# Shaping a nanobody against a MarR family regulator

A cysteine sits just where the target's last helix gives way to its tail. The target is a MarR family transcriptional regulator from Burkholderiaceae, and our binder is a nanobody. Every structure we discuss is a computer prediction, and every outcome is calculated from its interface, with nothing measured in the laboratory.

The target: MTTKLTDKQEAVLAFASQHGTIDFYQASELGANGTTLASMTKKGWLAKQECNGLNDWTVTDAGKALVRCSAVE

The starting nanobody: QVQLQESGGGLVQAGGSLRLSCAASGTPLSYYYTGWYRQAPGKEREFVATILKLGFIFYADSVKGRFTISRDNAKNTVYLQMNSLKPEDTAVYYCAVRDPGRSSPDYWGQGTQVTVSS

Residues are numbered sequentially along each chain, without an antibody numbering scheme. Each mutant is built on the best design so far, the current lead, and compared with it.

## 1. R102N

What happens when R102N removes a positive charge from the binder's CDR3? The modelled interface improves, and this mutant becomes the current lead. The starting design has no reliable placement on the target, whereas N102 hydrogen-bonds to target K4. Arginine may be repelled by that lysine, while a neutral amide can accept a hydrogen bond from it.

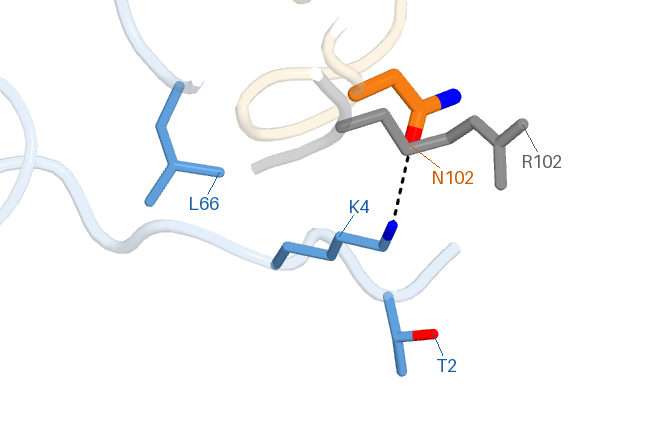
R102N is shown with the old side chain in gray, the new one in orange, and target T2, K4 and L66 in blue. Throughout, dashed lines are the polar contacts of just the one model drawn; some don't hold up in repeat predictions, and the text doesn't count them.

## 2. K53R

Can one positive residue replace another in CDR2, through K53R? Computed binding goes down, so we keep lysine. Binder K53 forms a salt bridge with target D7, but the arginine mutant cannot be placed with confidence. Since the charge is unchanged, the likely issue is arginine's longer reach or broader tip.

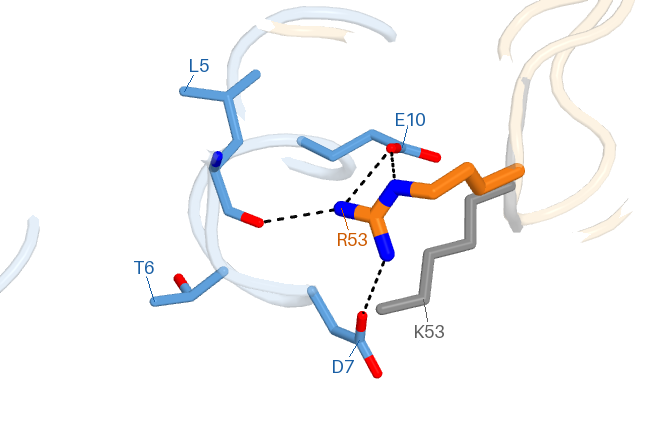
K53R appears beside target L5, T6, D7 and E10.

## 3. L52I, L54F and G101Y

Suppose we combine L52I and L54F in CDR2 with G101Y in CDR3: what follows? The modelled interface deteriorates sharply, and the lead stands. In the lead, L52 rests against target E10 and V67, L54 covers target D7, E10 and A11, and G101 grazes target K4, L5 and L66. The mutant has no dependable pose. The added rings may crowd the site, but we cannot separate the mutations here.

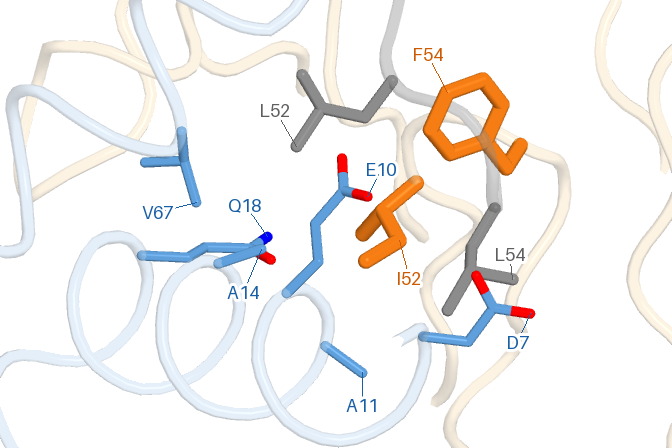
L54F and L52I are drawn with target D7, E10, A11, A14, Q18 and V67.

## 4. L52P

How does a proline fare in CDR2, with L52P? It is predicted to diminish binding greatly, and leucine stays. L52 spans target E10 and V67, on separate helices, while the proline mutant finds no convincing position. Proline probably falls short of that span, and it may also distort the loop.

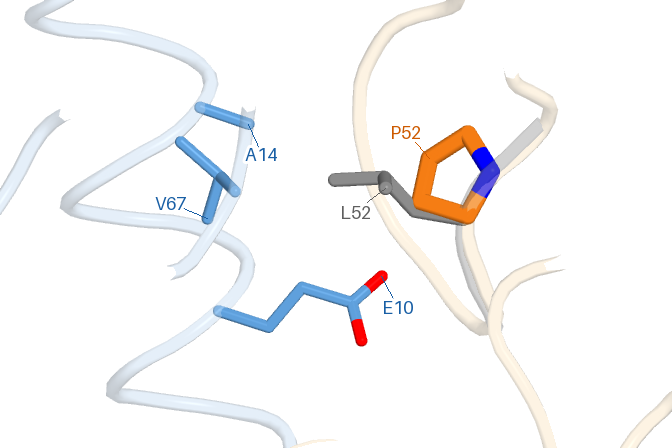
L52P is laid onto the earlier design's pose, near target E10, A14 and V67.

## 5. L52I

What about L52I alone, which only rearranges leucine's atoms? Computed binding goes far down, and we again keep leucine. Its contacts with target E10 and V67 give way to an uncertain pose. Isoleucine is similarly hydrophobic but branches nearer the backbone, so this position seems to select for shape.

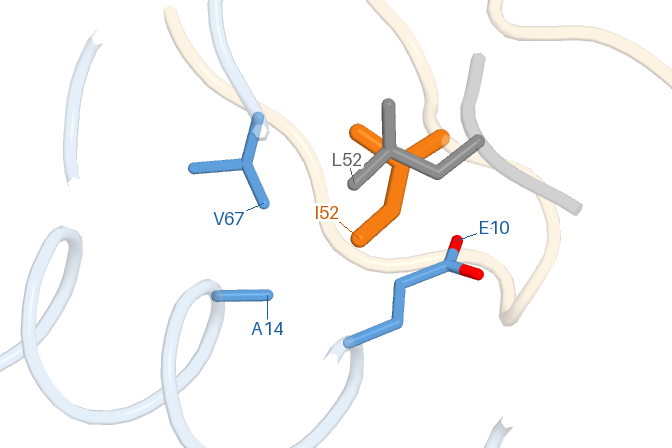
L52I is seen with target E10, A14 and V67.

## 6. P100I

Turning to CDR3, what does P100I do? The modelled interface deteriorates badly, so proline remains. P100 lies against target T3, and its backbone hydrogen-bonds to the backbone of target K4. With isoleucine, no trustworthy arrangement emerges. Proline's ring may hold the loop in the shape that this backbone pairing needs.

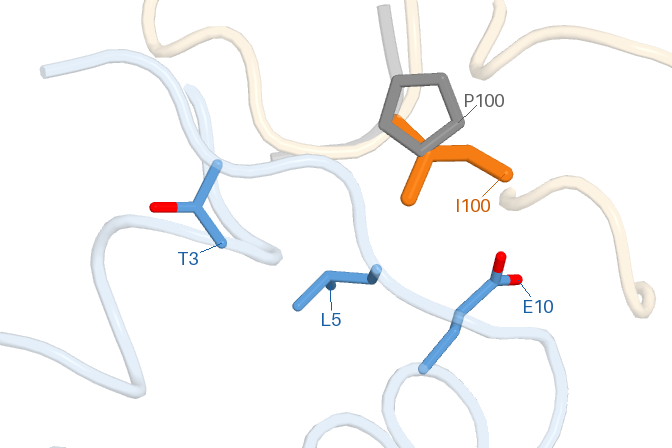
P100I is pictured with target T3, L5 and E10.

## 7. P100V

Does the smaller side chain of P100V behave differently? It too is predicted to diminish binding severely, and we discard it. Where proline engages target T3 and K4, valine leaves the complex unresolved. Valine is close to proline in size, which suggests that backbone geometry matters more than bulk.

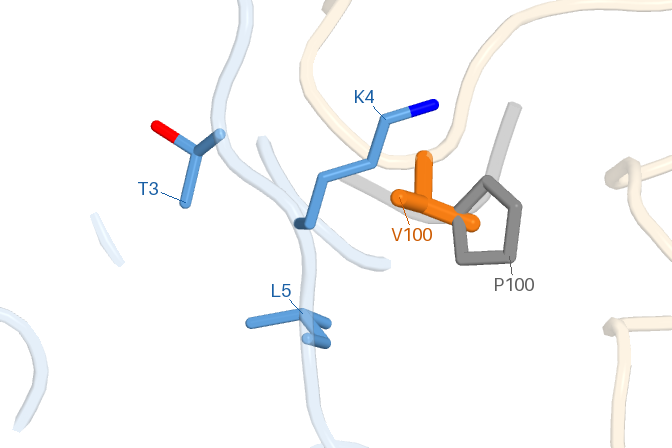
P100V is displayed alongside target T3, K4 and L5.

## 8. F56H, I57Y and F58A

What would you expect from F56H, I57Y and F58A, all in CDR2? Computed binding goes down steeply, and none is kept. In the lead, F56 covers target A11 and A14, the I57 backbone bonds to target Q18, and F58 lies across target A14, S17, Q18, V67 and R68. The mutant's placement is unreliable. Alanines on a helix leave room for large hydrophobic rings, so losing the phenylalanines is a plausible cause, though neither change is isolated.

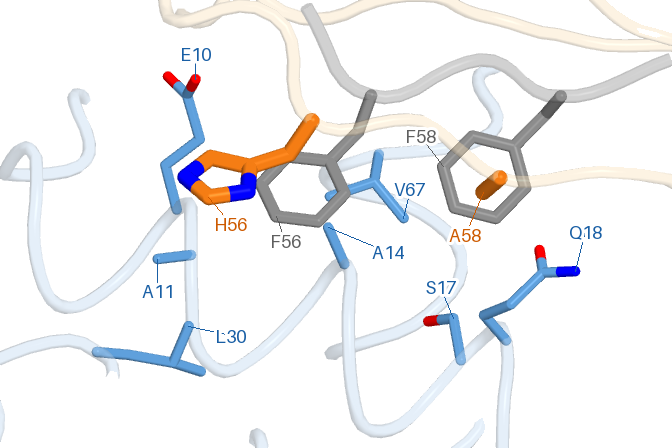
F56H and F58A appear with target residues including A11, A14, S17, Q18 and V67.

## 9. K53R, R98T and S103L

How does K53R fare alongside the CDR3 mutations R98T and S103L? The modelled interface deteriorates, leaving the lead unchanged. There, K53 pairs with target D7, R98 bonds to the backbone of target L66 and V67, and S103 skims target A65, C69 and S70. No clear pose replaces these contacts. K53R is unfavorable alone, so we learn little about its companions.

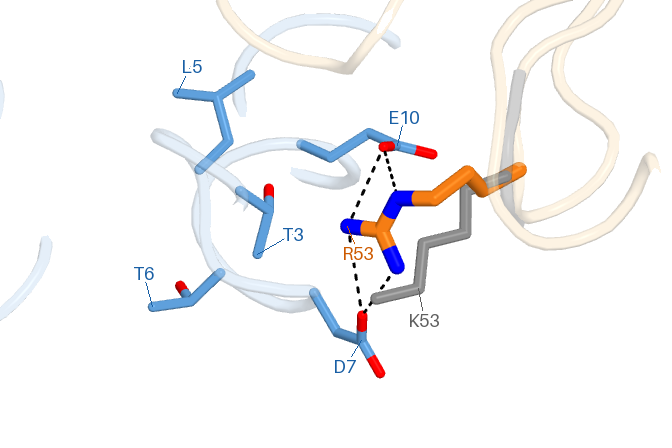
K53R is shown among target T3, L5, T6, D7 and E10.

## 10. I57T

What if I57T makes a CDR2 side chain more polar? Computed binding holds about level, and the lead keeps isoleucine. Either residue hydrogen-bonds to target Q18 through its own backbone, which probably explains the tolerance. Elsewhere, binder N102 trades its hydrogen bond to target K4 for contact with target T2.

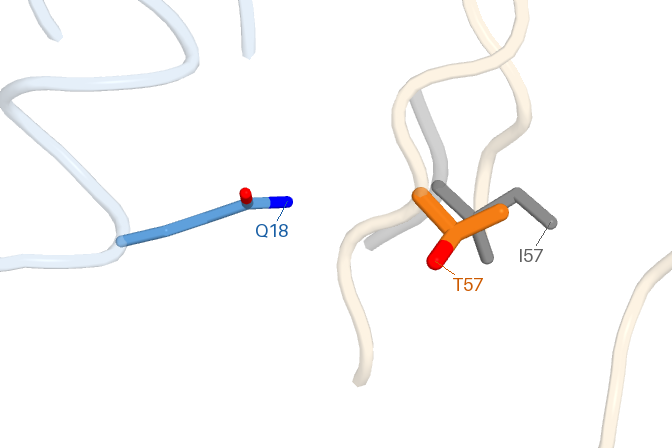
I57T is drawn next to target Q18.

## 11. K53H, R98M and G101T

Where do K53H, R98M and G101T take us? Together they are predicted to diminish binding heavily, and we set them aside. The lead has K53 paired with target D7, R98 bonded to the target backbone, and G101 close by target K4, L5 and L66. This mutant lacks a credible pose. Histidine is mostly neutral, methionine cannot donate arginine's hydrogen bonds, and threonine adds bulk, so any of them could contribute.

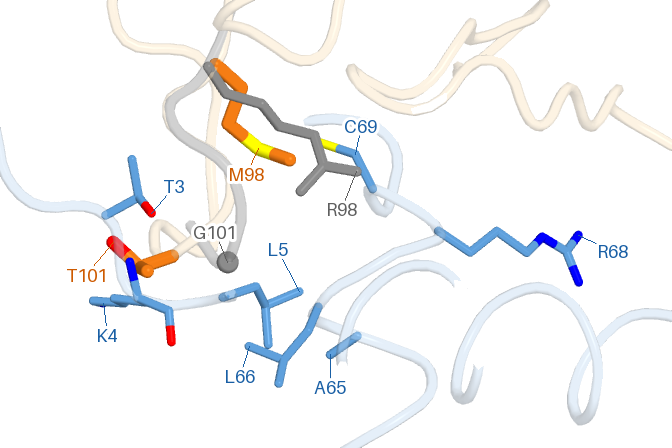
R98M and G101T are overlaid on the earlier design's pose, with target residues including K4, L5, L66 and C69.

## 12. P100V, G101A and N102Y

What comes of rewriting the middle of CDR3 with P100V, G101A and N102Y? Computed binding goes down markedly, and the lead stays. P100 and N102 both hydrogen-bond to target K4, with G101 nearby, but the mutant cannot be reliably positioned. P100V causes a large loss by itself, so we cannot judge the other two.

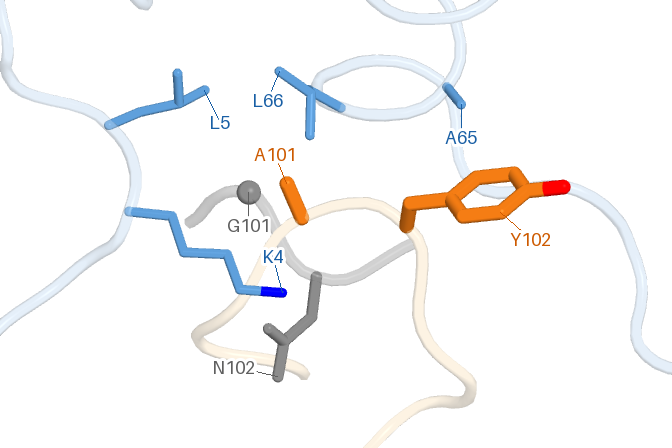
N102Y and G101A are placed on the earlier design's pose beside target K4, L5, A65 and L66.

## 13. S103L

And what does S103L do alone? The modelled interface improves, giving us a new current lead. Serine only brushes target A65, C69 and S70, whereas leucine settles against target A65 and L66. Binder R98 loses its hydrogen bond to the target V67 backbone, and N102 loses its bond to target K4. Burying hydrophobic surface apparently outweighs those losses.

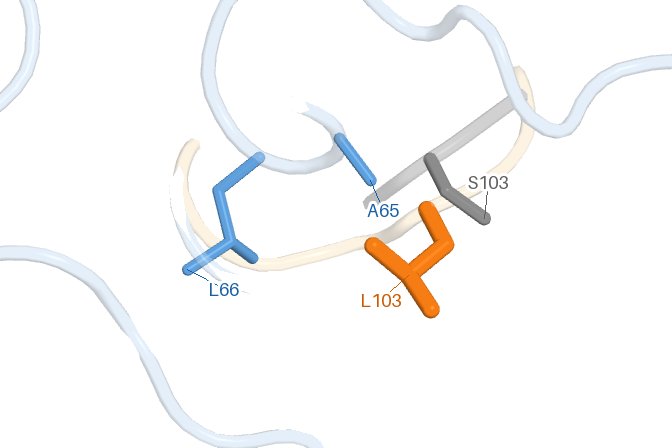
S103L is pictured beside target A65 and L66.

## 14. Y33F, T50S and S104H

With one mutation in each CDR, Y33F, T50S and S104H, which way do we move? The modelled interface deteriorates greatly, and the lead is retained. F33 lacks tyrosine's hydrogen bond to target E10 but still touches that residue and adds target L5. S50, like threonine, just grazes target V67. H104 replaces serine's faint contact with target C69, bonding to the target V72 backbone and leaning on E73. These mixed changes do not explain so large a loss.

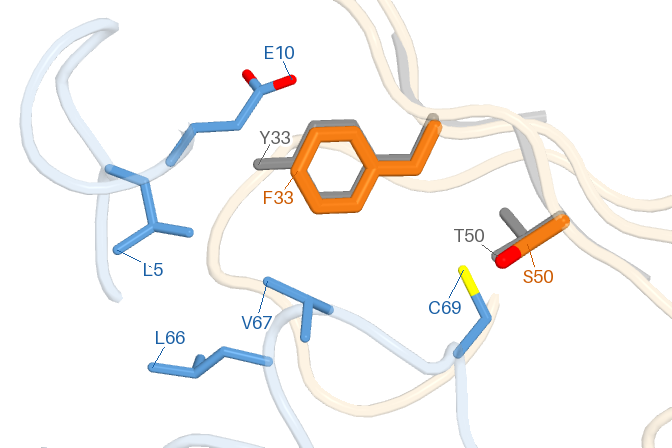
Y33F and T50S are seen with target L5, E10, L66, V67 and C69.

## 15. K53R

Does K53R behave differently now that the binder carries L103? Computed binding goes down again, this time by a wide margin, and lysine stays. The salt bridge to target D7 once more gives way to an uncertain placement. Seeing this in two backgrounds strengthens the inference that lysine's shape matters.

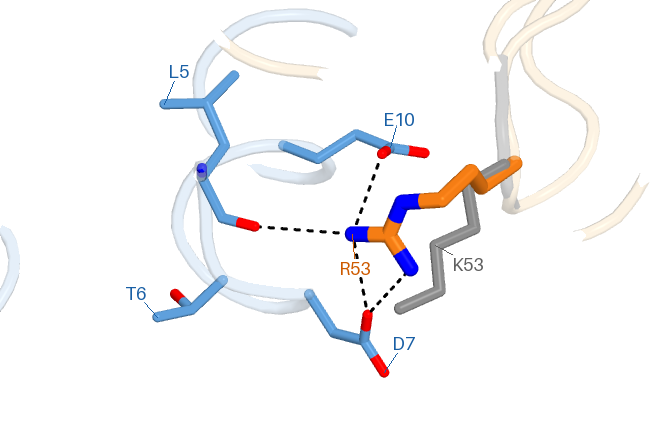
Target L5, T6, D7 and E10 accompany K53R in this view.

## 16. Y33F, K53R and N102Y

What if Y33F and N102Y join K53R? The trio is predicted to diminish binding strongly and is dropped. In the lead, Y33 bonds to target E10, K53 pairs with target D7, and N102 lightly touches target T2 and T3. The mutant yields no dependable complex. K53R could account for this alone, obscuring any effect of the others.

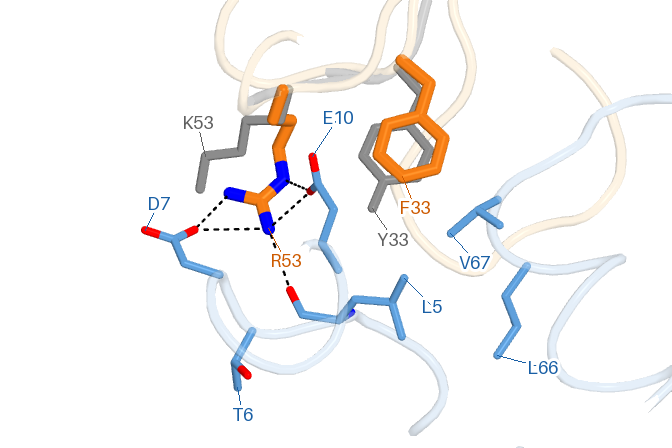
K53R and Y33F are drawn with target L5, T6, D7, E10, L66 and V67.

## 17. T50S

How much does one methyl group in CDR2 matter, as T50S removes it? The modelled interface deteriorates, so threonine stays. T50 makes only glancing contact with target V67, as S50 does with V67 and R68. Farther away, binder P100 loses a backbone hydrogen bond with target L5. Threonine may therefore help indirectly, by supporting the binder's loops.

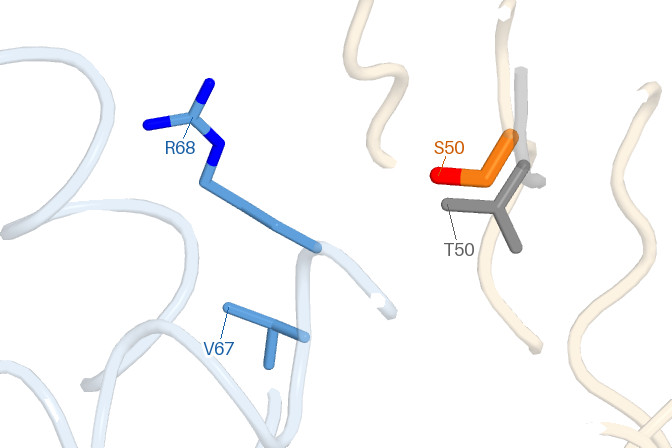
T50S appears near target V67 and R68.

## 18. Y33F, R98T and S104H

What do Y33F and S104H do when their partner is R98T? Computed binding goes up substantially, and all three enter the current lead. F33 gives up the hydrogen bond to target E10 and nestles against L5, E10 and C69. T98 loses arginine's bond to the target L66 backbone but keeps contact with C69. Where serine hardly reaches target C69, H104 bonds to the backbone of target S70 and E73 and lies along S70, V72 and E73. Binder framework residue R45 also gains contact with target A71.

Y33F and S104H fare very poorly alongside T50S, so context matters. Perhaps the shorter T98 lets the target's tail settle closer, but no mutant isolates any of these three mutations.

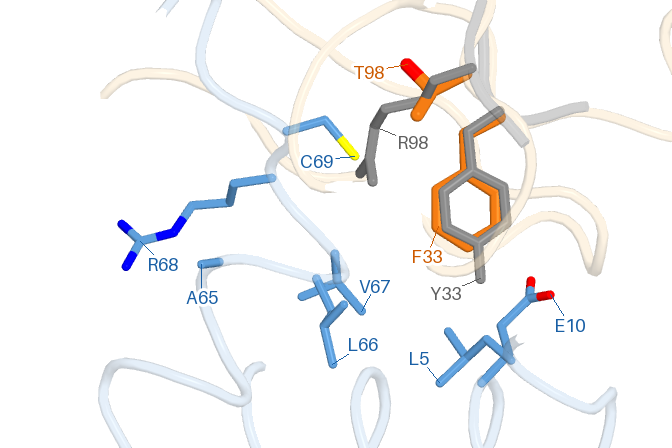
Y33F and R98T are shown with target L5, E10 and A65 through C69.

## What this target wants

The best design overall is mutant 18, which carries Y33F, R98T, R102N, S103L and S104H. Its computed binding is far better than that of the start, although the predicted interface is only moderately confident.

Its sequence: QVQLQESGGGLVQAGGSLRLSCAASGTPLSYYFTGWYRQAPGKEREFVATILKLGFIFYADSVKGRFTISRDNAKNTVYLQMNSLKPEDTAVYYCAVTDPGNLHPDYWGQGTQVTVSS

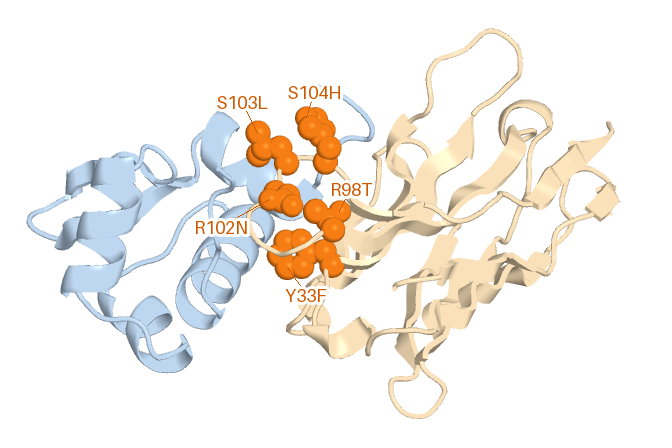
The whole final complex has the target in pale blue, the binder in pale orange, and side chains that differ from the start as orange spheres.

Against the target's helices, the predictions favor a closely fitted, largely hydrophobic CDR2. Binder L52 spans target E10 and V67, K53 pairs with target D7, and L54, F56 and F58 cover the face around target A11 and A14. Binder position 57 works through its backbone and tolerates threonine.

At the target's N-terminal loop, they favor binder P100 for backbone pairing and asparagine over arginine at 102, while D99 forms a salt bridge with target K4. Toward the other end, they favor leucine at 103 against target A65 and L66, and F33, T98 and H104 as a set around target C69 and the tail. Binder framework residues Y37, R45 and W108 gather around target A71, and F47 meets target R68.

The predictions argue against arginine at binder position 53, isoleucine or proline at 52, isoleucine or valine at 100, and serine at 50. Several of these look conservative, so matching charge or hydrophobicity is not enough. The modelled interface appears to reward close fit, sometimes even at the cost of a hydrogen bond.